# Substitutions in a nanobody against a RelE/StbE toxin

The target is a RelE/StbE family addiction module toxin from Cruoricaptor ignavus, and the binder is a 118-residue nanobody.

Target sequence: MAEIEIFWSEIAINQRKDIVKYWNKRNGNSNYSNRLNRLINKKLNTVKLHPKIGTLIENFDARMLHIENFGLVYQLKTNQVRILAFWDQRQDPEKLLEC

Starting nanobody: QVQLVETGGGLVQPGGSLKLSCAASGSTSGIFVYGWYRQAPGKQRELVATMLLNYITTSEDSVKGRFTISRDNAKNTVYLQMNSLKPEDTAVYYCNAYTSNRGIKNYWGQGTQVTVSS

Structure prediction before any mutation:
Amino acid sequence: MAEIEIFWSEIAINQRKDIVKYWNKRNGNSNYSNRLNRLINKKLNTVKLHPKIGTLIENFDARMLHIENFGLVYQLKTNQVRILAFWDQRQDPEKLLEC
Amino acid sequence: QVQLVETGGGLVQPGGSLKLSCAASGSTSGIFVYGWYRQAPGKQRELVATMLLNYITTSEDSVKGRFTISRDNAKNTVYLQMNSLKPEDTAVYYCNAYTSNRGIKNYWGQGTQVTVSS
């Protein structure tokens, strides 16, 4: 079995959940967050096939790619892709919501 | 773009401490990685410590337990606390930042000299 496994760090899981919660509350429905989850899954399937597709962050031992306006940082380990962070790149840190 | 300015270097005795500061200005909202590097005379620049999005930090084995990277979000300032300094820590220390706006691009400060000597 030569397939690559996806691991989400606890931090990245919480970031993804907070983003889903924010958009569901803002929109009053889950239409966007469901679409976003589908885009995430599609991109991660691409990463499983092409693990080095993300842009190398030199000297950090990680790669970055975009899913719409969101950044995703991941590391390559033996047969694993470990998701370290997932965040809205357009969001001003001072404008972070407490959703 | 982004400008990085390091301060806090100087002469210190072995076993002493220094706290370096890196002030970021310009289009700083896109910064997602900060790093501290150092370069001793005649040597290659080497990574010292990194910080991803305020949450994930790493440090090189040679400084682990002695150097700590931290950040003050209100001041757009990243710090390197250096404890138990040794002569081999003598170097120019550089701040580095990665932005993700319109591709991934990095920026360097001009450096601050740290000299550890009796």

The site spans strand residues such as Ile57, Met64, Val73, Leu84 and Trp87 and helical residues such as Ile11, Asn59 and Phe60. Numbering is sequential along each chain, rather than by an antibody scheme.

All structures and binding changes here come from computation, with no laboratory measurement. Each mutant is built on and compared with the current lead, the best design up to that point.

## Y98R

Y98R weakens predicted affinity. In the binder's CDR3, Tyr98 packs against target Ile57 and hydrogen-bonds to the Glu58 backbone. Arginine keeps the bond but leans on Glu58 instead, while binder Phe32 and Leu52 lose target Val73. That loosened hydrophobic packing may outweigh any charge attraction.

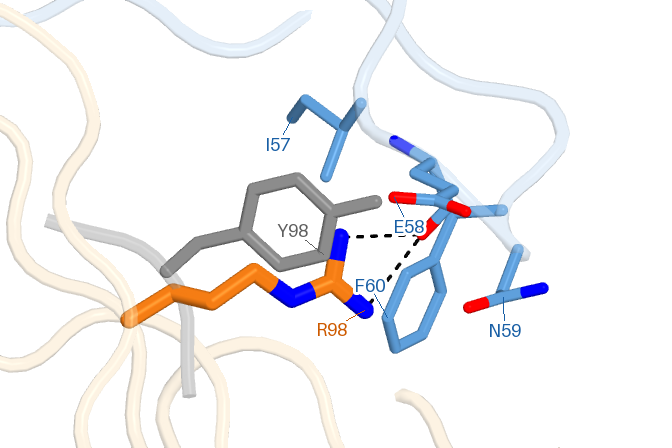
Y98R beside target Ile57 and Glu58, with the old side chain gray, the new one orange and target residues blue. The close-ups each come from a single predicted structure, whose polar contacts are dashed; the text counts only contacts that most of the models share.

## Y98M

Y98M leaves the nanobody about as good a binder in the model. Methionine rests against target Glu58, giving up both the Ile57 contact and the backbone bond, so neither appears essential. Tyr98 stays.

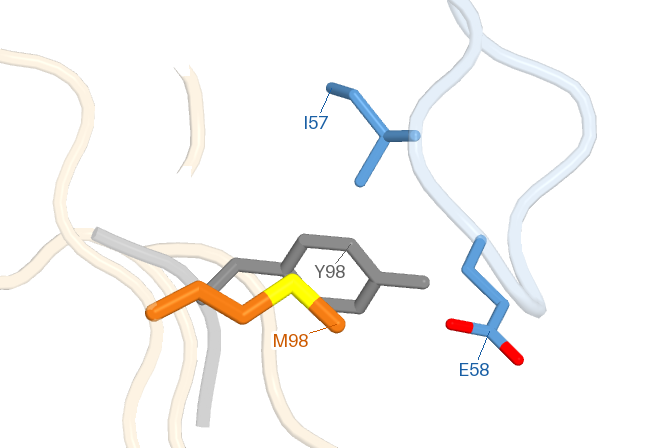
Y98M with target Ile57 and Glu58.

## I56L/N101G

The I56L/N101G mutant is predicted to bind more tightly and becomes the current lead. In CDR2, Ile56 only grazes target Ile11 and Leu84, and leucine makes no steady contact here. In CDR3, Asn101 has no stable partner, whereas Gly101 hydrogen-bonds through its backbone to target His66. Binder Tyr98 also gains target Asn59. Glycine's flexibility may let the loop settle, but neither substitution is tested separately.

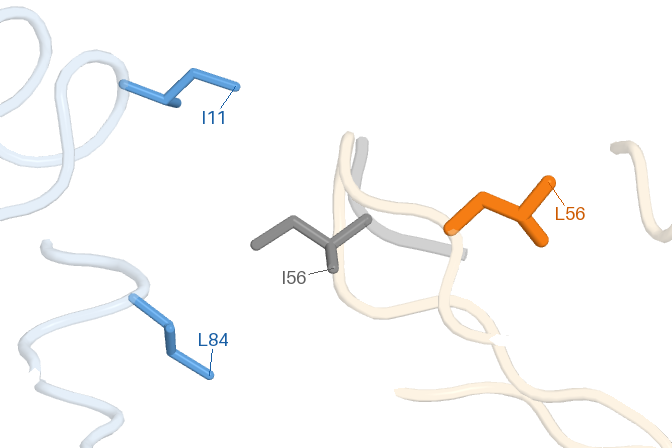
I56L with target Ile11 and Leu84.

## L52F

Applied to the current lead, L52F disfavors binding in the model. CDR2's Leu52 sits against target Phe60 and Val73, and phenylalanine adds Leu84 and Ala85. However, binder Phe32 loses Val73, Leu53 loses Trp87, and Tyr37 loses its hydrogen bond to target Asn59. The larger ring probably displaces its neighbors.

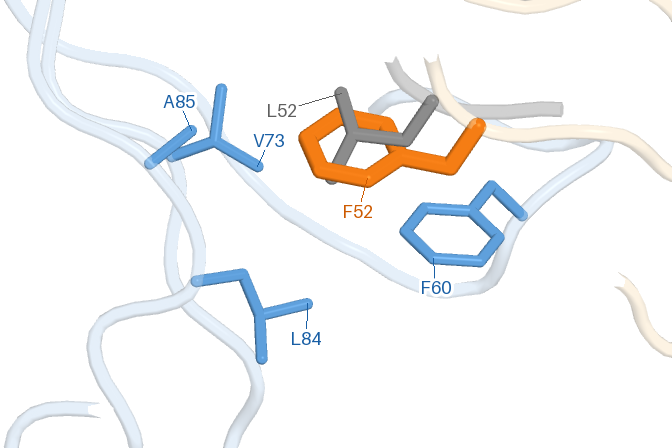
L52F among target Phe60, Val73, Leu84 and Ala85.

## T50Y

With the current lead as the baseline, T50Y lowers predicted affinity. Thr50 in CDR2 touches target Asn59 and Phe60, while tyrosine keeps only Phe60. Binder Val33, Tyr37 and Leu47 also lose interactions with Asn59, suggesting that the surroundings of this amide tolerate little disturbance.

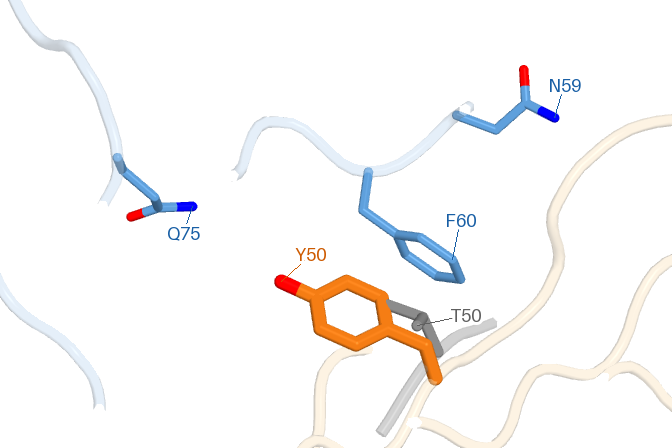
T50Y near target Asn59, Phe60 and Gln75.

## G35N/Y55F

When introduced, G35N/Y55F severely impairs modelled binding. CDR1's Gly35 brushes target Asn59, and asparagine finds no steady partner. In CDR2, Phe55 keeps target Ile11 and adds Leu97, but lacks the hydroxyl for tyrosine's bond to the Leu84 backbone. Binder Phe32 and Val33 lose packing too. Crowding at position 35, the missing bond, or both could be responsible.

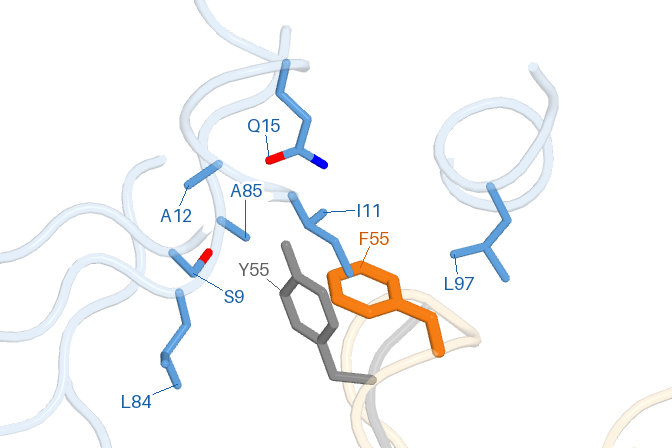
Y55F with target Ile11, Gln15, Leu84 and Leu97.

## S29L/S100K

S29L/S100K greatly weakens predicted affinity. Ser29 in CDR1 lies at the edge of target Pro93, while Ser100 in CDR3 hydrogen-bonds to His66 and Gln89. The mutant has no reliable modelled pose, so its contacts cannot be read. Lysine may fit the serine's space poorly, though the leucine could also contribute.

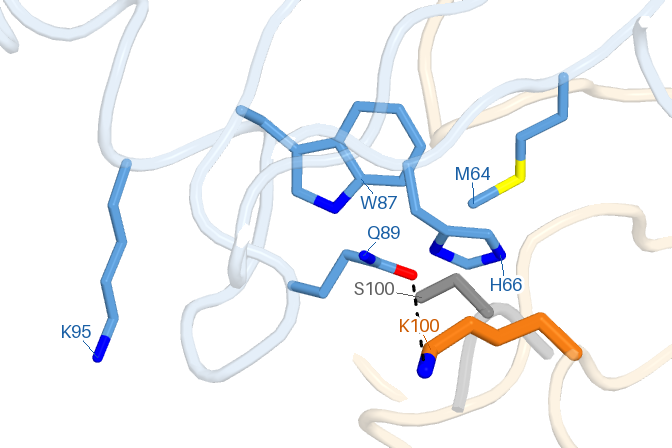
S100K near target Met64, His66, Trp87 and Gln89.

## L53W

L53W leaves the nanobody a much weaker predicted binder. Leu53 in CDR2 packs against target Trp87, and with tryptophan there the complex cannot be modelled with confidence. The indole is plausibly too bulky.

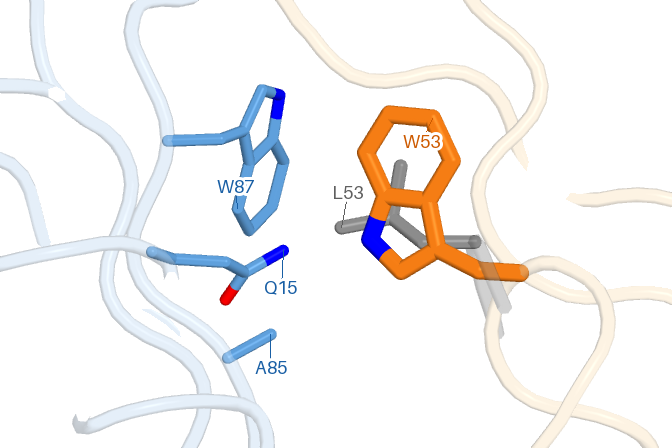
L53W near target Gln15, Ala85 and Trp87.

## R102P

Taken alone, the R102P mutant is expected to bind about as tightly as the current lead. CDR3's Arg102 scarcely reaches target His66, and proline makes no lasting contact. This side chain seems to contribute little, and arginine is retained.

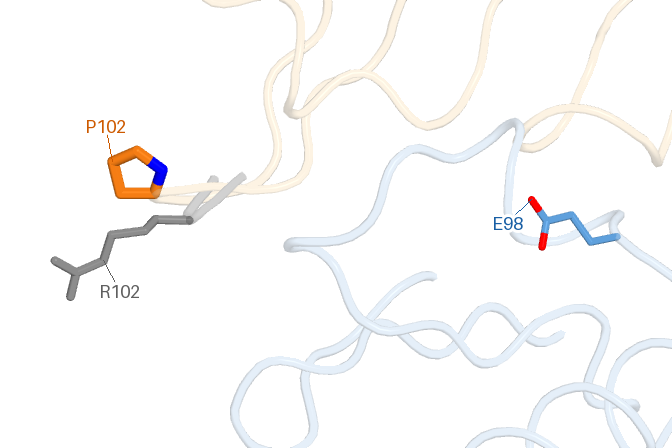
R102P with target Glu98.

## T50I

Applied to the current lead, T50I is predicted to disfavor binding. Like tyrosine, isoleucine keeps target Phe60 but loses Asn59. Binder Val33 leaves both residues, and Tyr37 switches its hydrogen bond from Asn59 to the Glu58 backbone. Both replacements suggest that a small, polar side chain suits this spot.

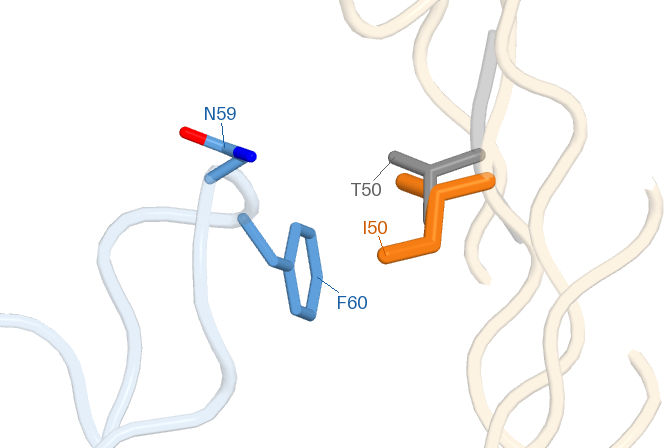
T50I beside target Asn59 and Phe60.

## Y55L

Y55L lowers computed affinity from the baseline. Leucine preserves packing on target Ile11 but cannot bond to the Leu84 backbone, and binder Val33 and Tyr98 lose target Asn59. Phenylalanine forfeits the same bond, which supports a role for the tyrosine hydroxyl.

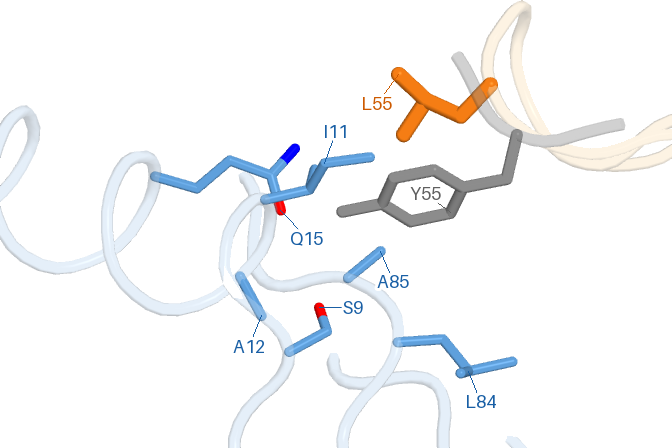
Y55L with target Ile11, Gln15 and Leu84.

## I104V

When introduced, I104V improves predicted binding and is carried forward. Both side chains pack from CDR3 against target Thr55 and Met64. The contacts do not explain the gain, although the shorter valine may fit more comfortably.

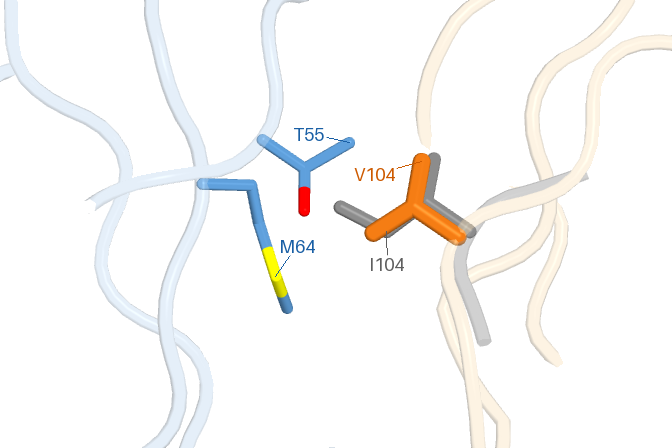
I104V against target Thr55 and Met64.

## S29I

S29I weakens modelled affinity. Ser29 has no steady contact in the current lead, whereas isoleucine reaches target Gln91 and Asp92. A hydrophobic group may be a poor match for these polar residues. Leucine here could likewise have contributed to the S29L/S100K result.

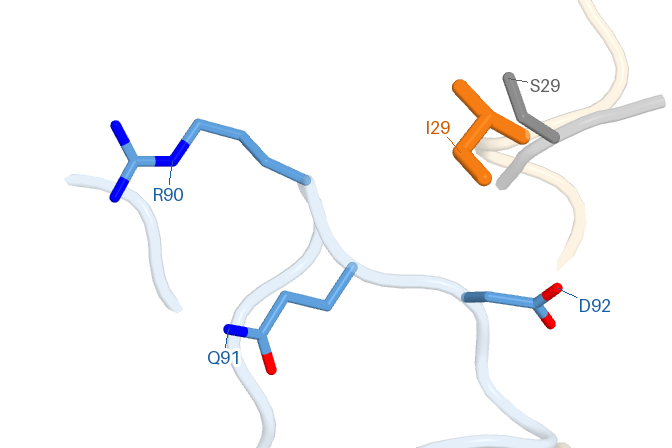
S29I near target Arg90, Gln91 and Asp92.

## T28R

T28R leaves an about equally good predicted binder and is not adopted. Neither side chain at this CDR1 position engages the target steadily. Binder Leu52 loses target Leu84, apparently at little cost.

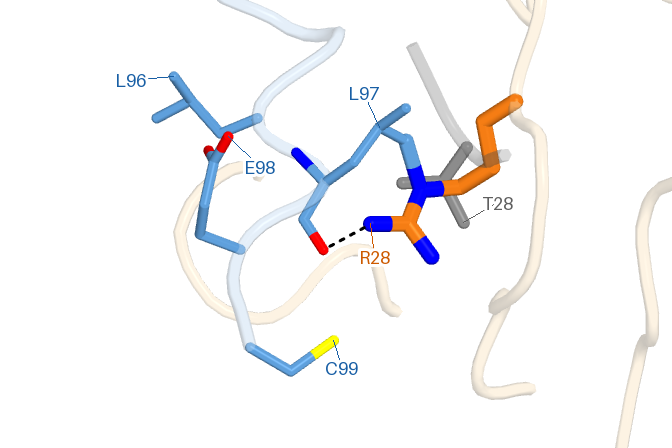
T28R with target Leu96, Leu97, Glu98 and Cys99.

## S100D

Taken alone, the S100D mutant is expected to bind far less tightly. Ser100 bonds through its backbone to target His66 and rests against Gln89. Aspartate hydrogen-bonds to both and adds Met64, yet binder Gly101 loses its bond to His66 and Thr50 its bond to Asn59. Partly burying a charge may be costly, a reading that also fits lysine.

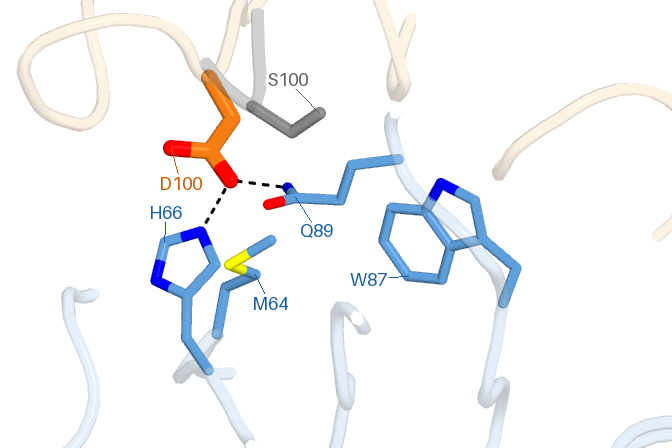
S100D among target Met64, His66, Trp87 and Gln89.

## T58K

T58K favors binding in the model and becomes the current lead. Thr58 in CDR2 packs against target Phe60. Lysine keeps that contact and adds a hydrogen bond to the Asn59 backbone, probably because its long chain can lie along the ring while delivering an amine to the carbonyl.

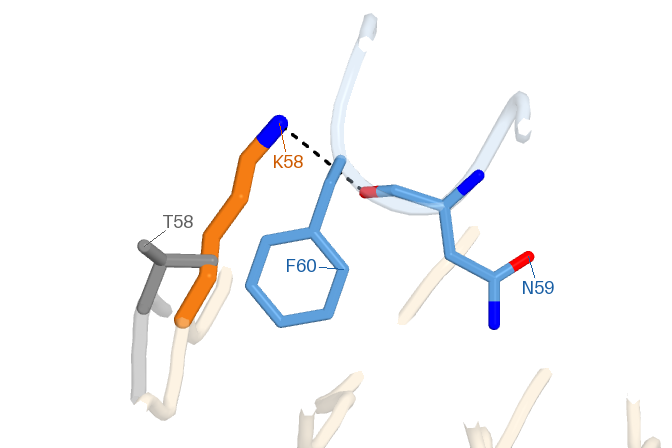
T58K beside target Asn59 and Phe60.

## Y98L/G101E

Against the current lead, Y98L/G101E sharply lowers predicted affinity. Leu98 retains only a glancing contact with target Ile57 and lacks tyrosine's bond to the Glu58 backbone, while Glu101 loses glycine's bond to His66. Binder Val33 lets go of target Ile57 and Asn59, and Thr50 no longer bonds to Asn59. The earlier tolerance of methionine at 98 casts some suspicion on the glutamate, but the effects cannot be separated.

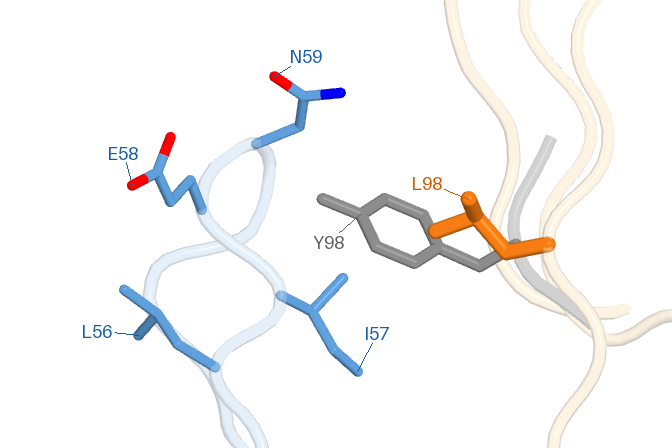
Y98L near target Leu56, Ile57, Glu58 and Asn59.

## The resulting design

The best design carries I56L/T58K/N101G/I104V. It has a confidently modelled interface and is predicted to bind far better than the starting nanobody.

Final sequence: QVQLVETGGGLVQPGGSLKLSCAASGSTSGIFVYGWYRQAPGKQRELVATMLLNYLTKSEDSVKGRFTISRDNAKNTVYLQMNSLKPEDTAVYYCNAYTSGRGVKNYWGQGTQVTVSS

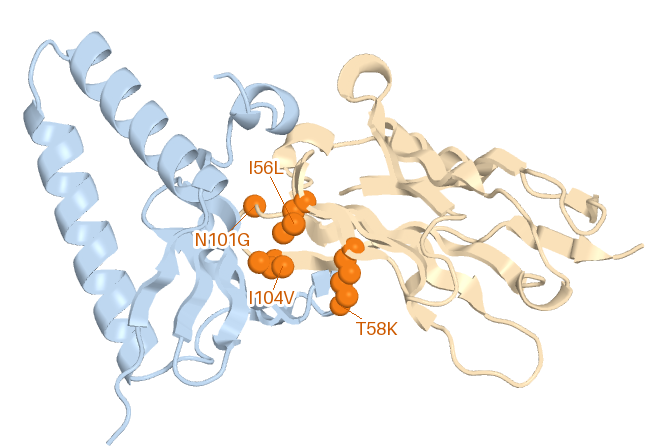
The final complex, with the target pale blue, the binder pale orange and side chains that differ from the start as orange spheres.

## What this target wants

The predictions favor a hydrophobic center without added bulk. Binder Phe32 covers target Ile57, Met64, Val73 and Trp87, and Val33 packs on Ile57, Asn59 and Phe60. Leucines at 52 and 53 are preferred to the larger aromatics tried, and valine at 104 is preferred to isoleucine against target Thr55 and Met64.

Around that center, they favor well-placed hydrogen bonds. Target Asn59 is held by binder Tyr37, Thr50, Asn96 and Lys58, and mutants that disturb its contacts repeatedly fare worse. Binder Tyr55 combines packing on target Ile11 with a bond to the Leu84 backbone, while the small, uncharged Ser100 and Gly101 present their backbone to target His66. Position 98 accepts tyrosine or methionine, and 28 and 102 tolerate the substitutions tried.

The predictions argue against enlarging binder positions 50, 52 or 53, replacing Tyr55 with a purely hydrophobic residue, or placing a charge at 100, arginine at 98 or a branched hydrophobic side chain at 29. Extra contacts at one position are a poor guide when neighboring residues lose theirs.